The starting design is an antibody Fv directed at a DUF4258 domain-containing protein from the Microgenomates group.

Target sequence: MPRYVYTLHAQLKLKKESAAKLGINKIKIEKIIQYPEALDESEKPVIIAIGKLTETLSLNVPYRKVKDKVRIITFYPARRGRYESKILSGR

Starting design: VH: EVQLQQSGAELVRAGSSVKMSCKASGYTFTDRDMNWVKQRPGQGLEWIGYINTDDGDTKYNEKFKGKTTLTVDKSSSTAYMQLRSLTSEDSAVYFCARMFGRAPLPIFTYWGQGTTLTVSS VL: DIQMTQTTSSLSASLGDRVTISCRASQDIDGSLNWYQQKPDGTVKLLIYYADILRSGVPSRFSGSGSGTDYSLTISNLEQEDIATYFCQQSFSGVATFGGGTKLEIK

All structures and binding outcomes here are computed, not measured. Numbering runs sequentially along each chain. Binder residues are marked VH or VL, and unmarked residues are the target's.

The Fv meets an acidic patch, with VH Arg32 pairing with Asp40, and VH Arg98 and VL Arg55 with Glu43. CDR-H3 lies across Val46, Ile48 and Tyr76, while VL reaches His9, Ile73 and Thr74. Each trial modifies the reference, the best design so far.

## Trial 1

Q: VH Pro104, in CDR-H3, has no steady target contact. Is VH Pro104→Leu tolerated without loss of predicted affinity?

A: No, predicted affinity falls, and no reliable pose emerges. Proline's rigidity may help shape the loop. The reference stays.

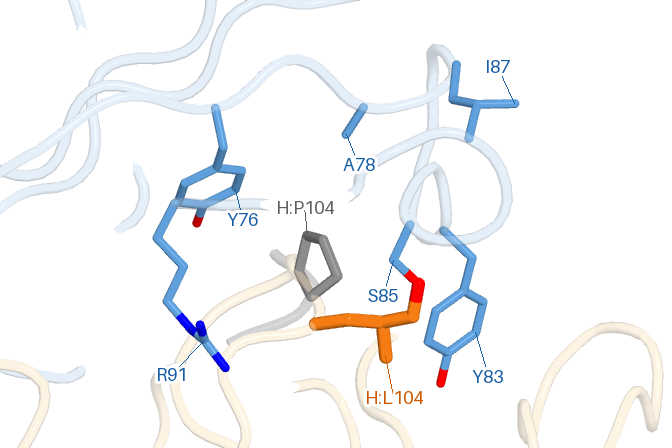
VH Pro104→Leu near Tyr76, Ala78 and Tyr83, with the old side chain gray, the new orange and target residues blue. Only one of the repeated predictions is pictured each time, with dashes for its possible hydrogen bonds; some don't hold up in repeat predictions, and the text doesn't count them.

## Trial 2

Q: VH Phe100 rests on Glu43, Val46 and Ile48, and VL Asp30 on His9; VH Asn52 and VH Asp54 lack steady contacts. Which way does predicted binding move with VH Asn52→Glu + VH Asp54→Ser + VH Phe100→Tyr + VL Asp30→His?

A: Downward. The placement becomes uncertain, and no single edit can be blamed. All four are dropped.

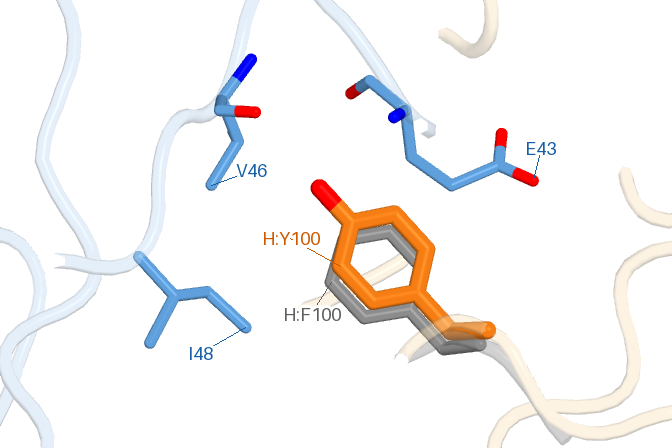
VH Phe100→Tyr, overlaid on the reference pose, beside Glu43, Val46 and Ile48.

## Trial 3

Q: VL Asp30, in CDR-L1, touches His9. How does VL Asp30→Glu affect modelled affinity?

A: There is no discernible effect. The longer acid forms a salt bridge with Lys16, but the pose shifts and VH Arg102 loses its hydrogen bond to the Tyr83 backbone. Gain and loss may cancel. The reference stays.

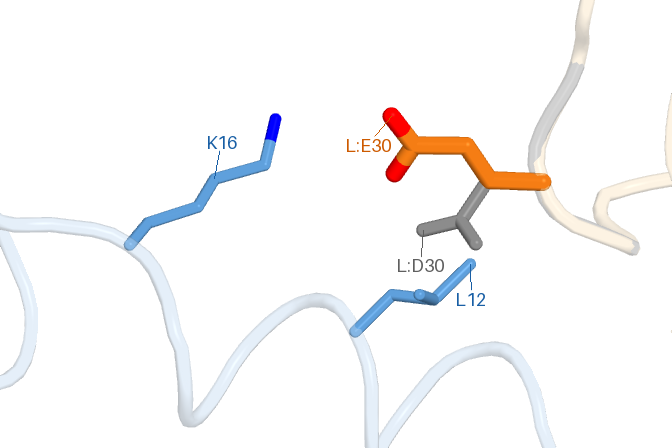
VL Asp30→Glu near Leu12 and Lys16, with the old binder overlaid on the new pose.

## Trial 4

Q: VH Gly101, in CDR-H3, grazes Asp40. True or false: VH Gly101→Glu changes predicted binding very little.

A: False; predicted binding deteriorates, with no dependable pose. An acid beside Asp40 and Glu43 is probably repelled, and the loop may need glycine's compactness. The glycine stays.

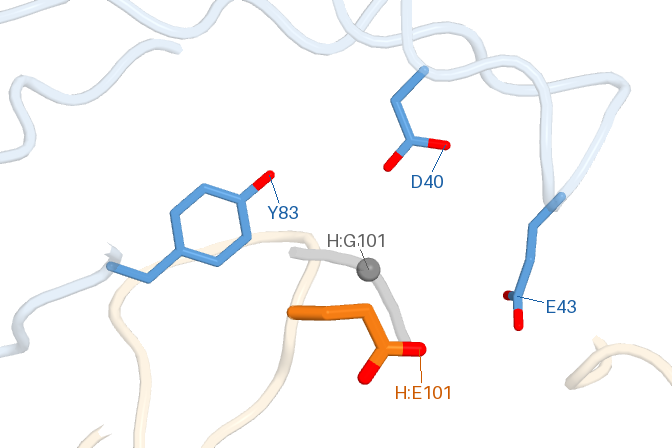
VH Gly101→Glu with Asp40, Glu43 and Tyr83.

## Trial 5

Q: VH Arg102 hydrogen-bonds to Asp40 and Tyr83 and touches Lys86 and Ile87. VL Ile53 meets Ile73, VL Arg55 pairs with Glu43, and VH Asn52 has no steady partner. Does predicted affinity survive VH Asn52→Ser + VH Arg102→Gln + VL Ile53→Leu + VL Arg55→Gly?

A: No, it declines, and the pose is unresolved. Removing two arginines from an interface with an acidic patch is a plausible cause, though neither is isolated. The set is discarded.

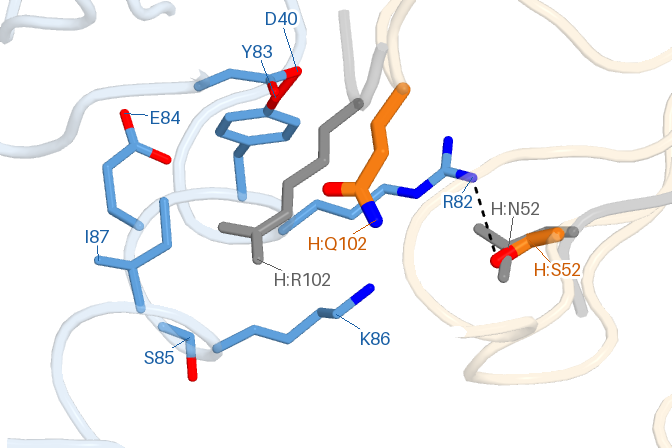
VH Arg102→Gln and VH Asn52→Ser, with Asp40 and the stretch from Arg82 to Ile87.

## Trial 6

Q: VH Ala103 touches Tyr76, while VH Thr28, VH Asn52 and VH Pro106 make no lasting contact. In which direction does VH Thr28→Tyr + VH Asn52→Asp + VH Ala103→Pro + VH Pro106→Phe move computed binding?

A: Upward, and all four edits enter the reference. VH Asp52 bridges to Arg79 and Arg82, VH Tyr28 lies against Arg91, VH Pro103 skims Tyr76 and Ala78, and VH Phe106 finds no steady partner. VH Asp31 gains a salt bridge to Arg91, while VH Arg98 loses Glu43 and VH Arg102 its bond to Asp40. Engaging the target's arginines may help, but the credit cannot be divided.

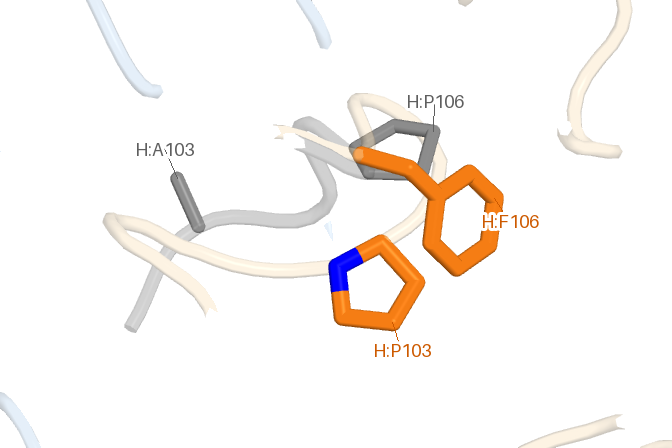
VH Ala103→Pro and VH Pro106→Phe, with the old binder overlaid on the new pose and no target residue close enough to draw.

## Trial 7

Q: VH Phe100 now covers Asp40, Glu43, Val46 and Ile48. What does VH Phe100→Pro do to expected affinity?

A: Expected affinity drops sharply, leaving no credible pose. Proline probably cannot cover the hydrophobic Val46 and Ile48 as the aromatic ring does, and may distort the loop. The phenylalanine stays.

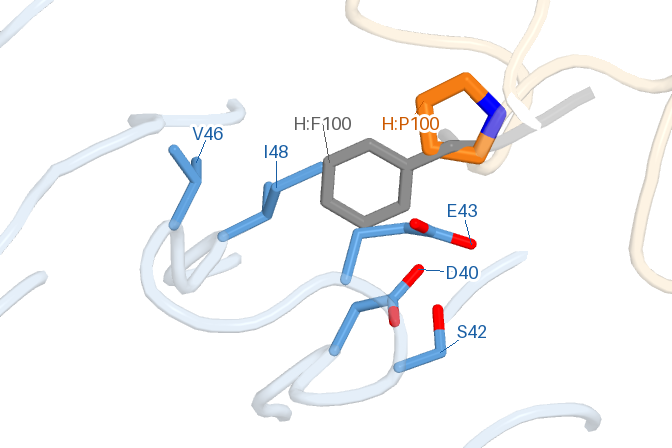
VH Phe100→Pro with Asp40, Ser42, Glu43, Val46 and Ile48.

## Trial 8

Q: VH Pro103 only brushes Tyr76 and Ala78. True or false: VH Pro103→Leu makes little difference to predicted binding.

A: False; predicted binding deteriorates greatly, and the Fv has no clear placement. Leucine may be too bulky, or the loop may rely on proline's constraint. The reference stays.

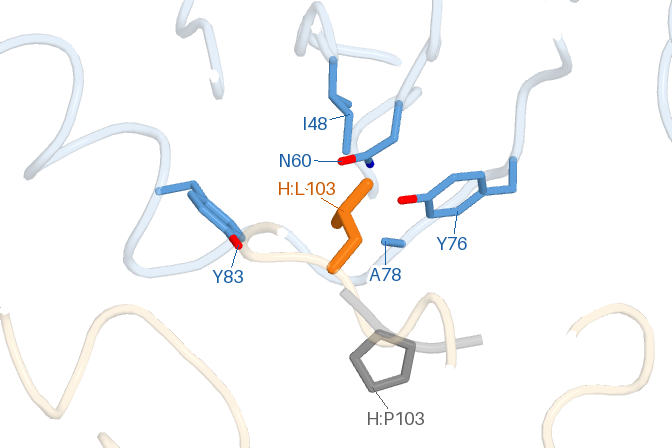
VH Pro103→Leu, overlaid on the reference pose, near Ile48, Tyr76 and Ala78.

## Trial 9

Q: At the same lightly touching position, is VH Pro103→Val tolerated without loss of modelled affinity?

A: No, modelled affinity falls, though less than with leucine. The valine meets Tyr83 and the pose shifts: VH Arg32 trades Asp40 for Glu43, VH Arg98 regains Glu43, and VH Phe100 leaves Asp40 and Ile48. Even a modest branched side chain seems to unseat the loop. The proline stays.

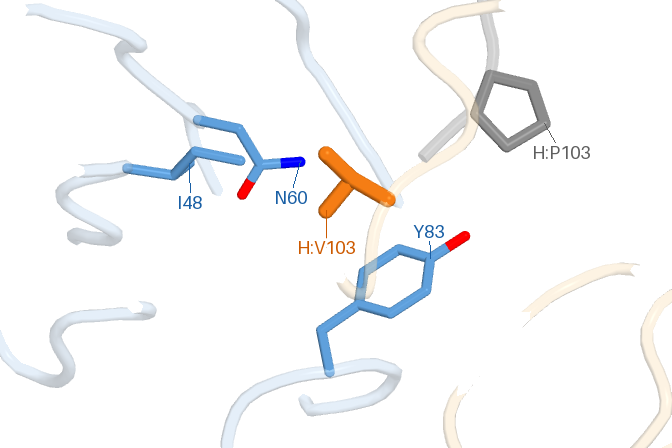
VH Pro103→Val near Ile48, Asn60 and Tyr83, with the old binder overlaid on the new pose.

## Trial 10

Q: VH Asp33, in CDR-H1, forms a salt bridge with Arg82. Which way does predicted binding go with VH Asp33→Val?

A: Upward, and the edit joins the reference. The valine has no steady target contact, VH Asp54 takes up Arg82, and VH Asp31 loses its bridge to Arg91. These contacts do not readily explain the gain; perhaps the area was overcrowded with acids.

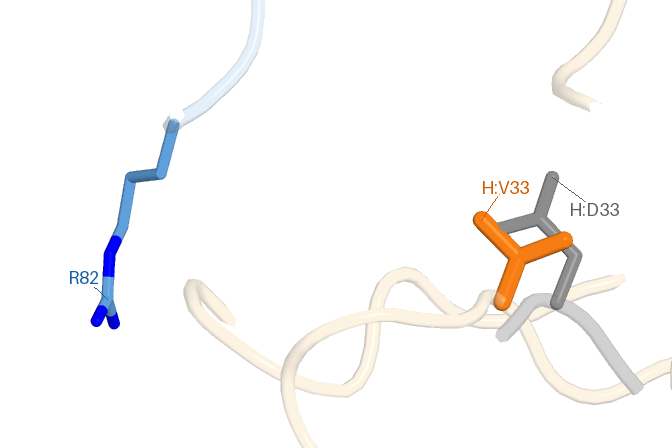
VH Asp33→Val beside Arg82.

## Trial 11

Q: VL Arg55, in CDR-L2, pairs with Glu43. What is the effect of VL Arg55→Glu on computed affinity?

A: Computed affinity decreases steeply, and no trustworthy pose remains. Reversing the charge likely turns attraction to Glu43 into repulsion. The arginine stays.

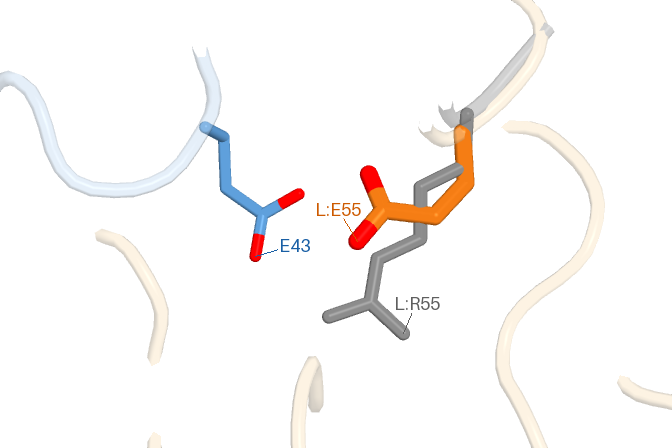
VL Arg55→Glu, overlaid on the reference pose, beside Glu43.

## Trial 12

Q: VH Tyr28 currently lacks a steady contact, VH Pro103 grazes Ala78, VL Ile53 touches Ile73, and VL Ser56 brushes Lys44. True or false: VH Tyr28→Phe + VH Pro103→Glu + VL Ile53→Leu + VL Ser56→Asp barely alters predicted binding.

A: False; predicted binding is much weaker. All four new residues find partners, including a salt bridge from VL Asp56 to Arg64. But the pose shifts, VH Asp57 loses Arg79, and VH Phe100 and VH Gly101 lose Asp40. Replacing the proline is a suspect, given trials 8 and 9, but is not isolated. None of the edits is kept.

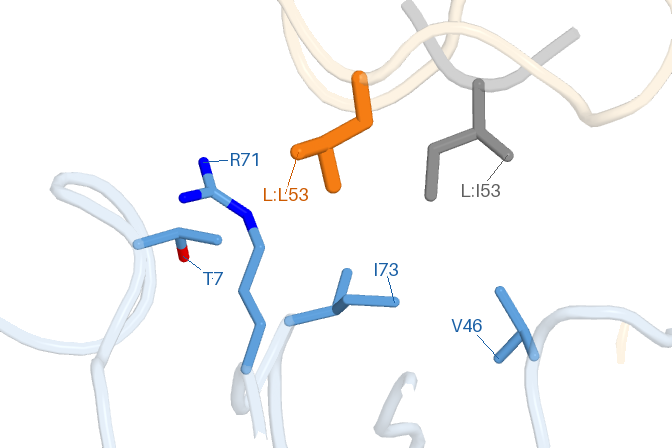
VL Ile53→Leu with Thr7, Val46, Arg71 and Ile73.

## Trial 13

Q: VH Asp54, in CDR-H2, now has a salt bridge to Arg82. Is VH Asp54→Tyr tolerated without loss of predicted affinity?

A: Yes, predicted affinity even improves, and the edit enters the reference. The tyrosine lies against Arg82, while VH Asp31 gains contact with Tyr83 and a hydrogen bond to the Glu84 backbone. Aromatic rings can stack with arginine, which may help settle this target loop.

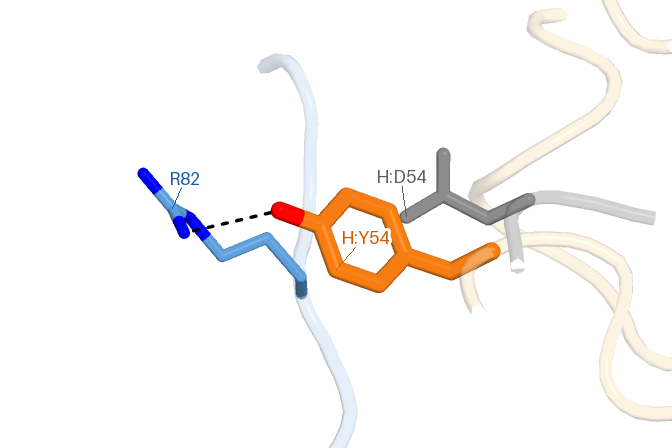
VH Asp54→Tyr beside Arg82.

## Trial 14

Q: VH Tyr54 rests on Arg82. In which direction does VH Tyr54→Leu shift modelled binding?

A: Downward. Leucine makes no steady contact, and VH Asp31 lets go of Tyr83 and Glu84. Hydrophobicity alone appears insufficient, so the tyrosine stays.

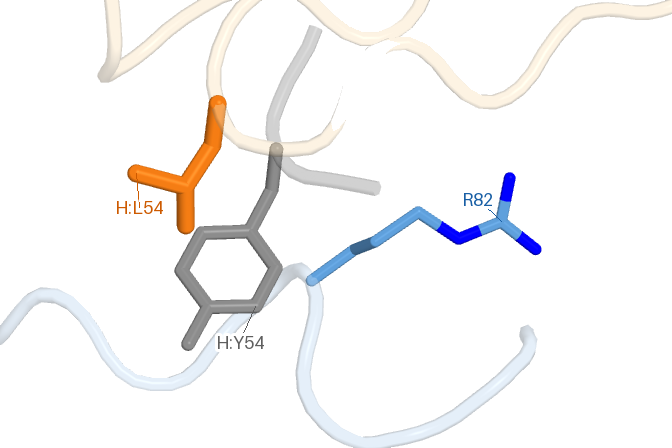
VH Tyr54→Leu beside Arg82.

## Trial 15

Q: VH Arg32, in CDR-H1, bridges to Asp40 and hydrogen-bonds to Ser42. How does VH Arg32→Lys affect expected affinity?

A: Expected affinity is about the same. Lysine preserves both interactions, suggesting that either long, positive side chain serves. The reference keeps arginine.

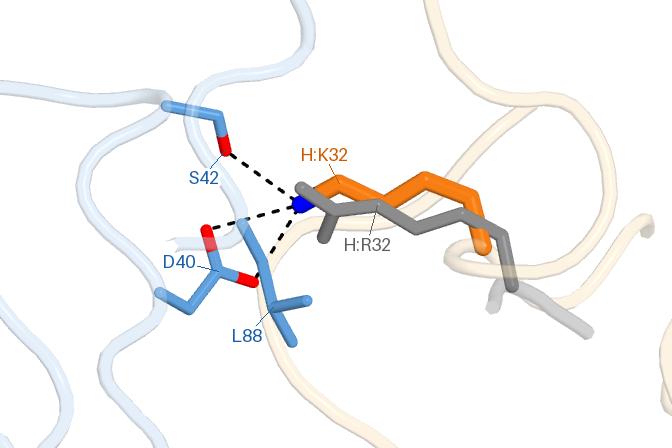
VH Arg32→Lys with Asp40, Ser42 and Leu88.

## Trial 16

Q: VH Tyr54 still lies against Arg82. True or false: VH Tyr54→Glu changes predicted binding very little.

A: False; predicted binding deteriorates. Glutamate touches Arg82 and forms a salt bridge with it, yet VH Asp31 again loses Tyr83 and Glu84. With aspartate, leucine and glutamate all trailing tyrosine, the ring seems to matter more than charge. The reference stays.

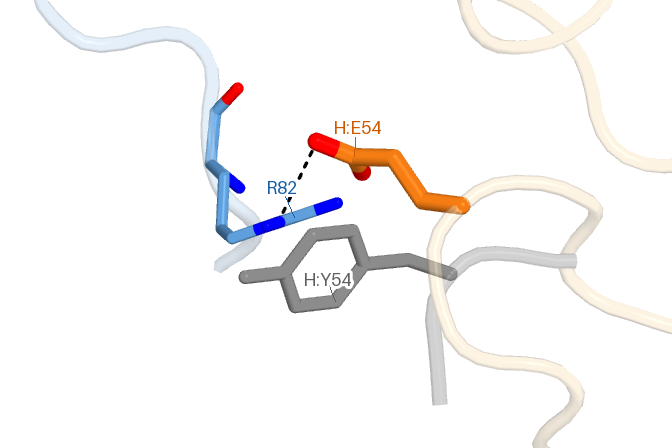
VH Tyr54→Glu beside Arg82.

## Trial 17

Q: VH Tyr54 touches Arg82, VH Pro103 skims Ala78, VL Asp30 meets His9, and VL Arg55 pairs with Glu43. Does predicted affinity hold up under VH Tyr54→Asp + VH Pro103→Leu + VL Asp30→Gly + VL Arg55→Gln?

A: No, it falls a long way, without a convincing pose. The two VH substitutions are each unfavorable in earlier comparisons, and the Glu43 partner loses its charge, but their shares here are unknown. The reference stays.

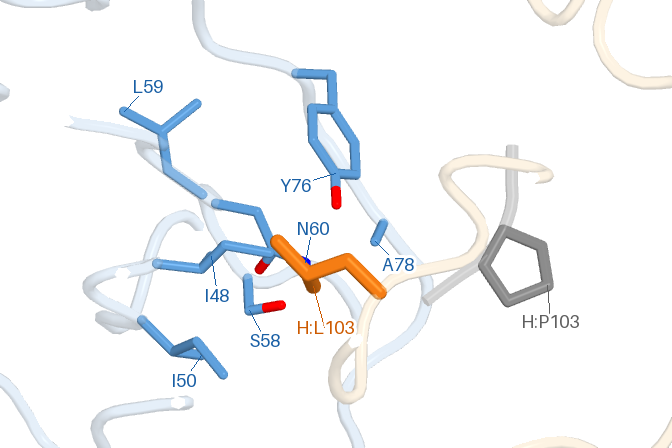
VH Pro103→Leu, overlaid on the reference pose, near Ile48, Asn60, Tyr76 and Ala78.

## The resulting design

The best design comes from trial 13 and carries VH Thr28→Tyr + VH Asp33→Val + VH Asn52→Asp + VH Asp54→Tyr + VH Ala103→Pro + VH Pro106→Phe. Its predicted binding is far better than the starting design's, and its interface is confidently modelled.

Final design: VH: EVQLQQSGAELVRAGSSVKMSCKASGYYFTDRVMNWVKQRPGQGLEWIGYIDTYDGDTKYNEKFKGKTTLTVDKSSSTAYMQLRSLTSEDSAVYFCARMFGRPPLFIFTYWGQGTTLTVSS VL: DIQMTQTTSSLSASLGDRVTISCRASQDIDGSLNWYQQKPDGTVKLLIYYADILRSGVPSRFSGSGSGTDYSLTISNLEQEDIATYFCQQSFSGVATFGGGTKLEIK

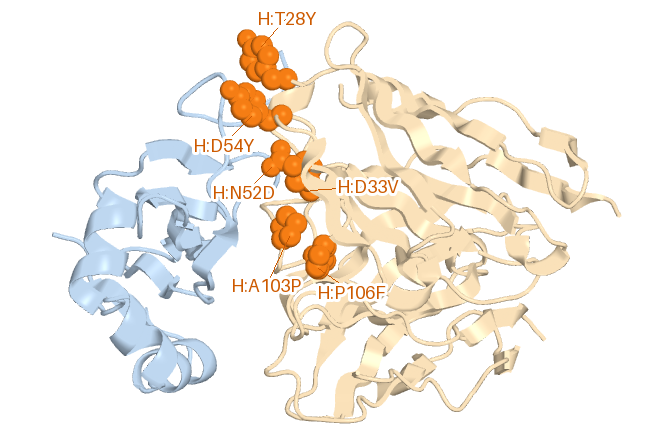
The whole final complex, target pale blue and binder pale orange, with side chains that differ from the start as orange spheres.

## What this target wants

The predictions favor positive side chains facing the acidic patch: arginine or lysine at VH 32 for Asp40 and Ser42, and arginine at VL 55 for Glu43. On the basic side, VH Asp52, VH Asp55 and VH Asp57 pair with Arg79, though none is tested alone. Near Arg82, the predictions prefer tyrosine at VH 54 and valine at VH 33 to aspartates.

Between these regions, they favor VH Phe100 over Val46 and Ile48, in a loop that retains VH Gly101, VH Pro103 and VH Pro104. VH Leu105 on Tyr76, and VL Tyr50 and VL Ile53 around Ile73, extend the modelled packing.

They disfavor acids facing Asp40 or Glu43, branched replacements for those loop prolines, and proline at VH 100. An added salt bridge is no guarantee of better predicted binding, especially when it comes with the loss of other contacts.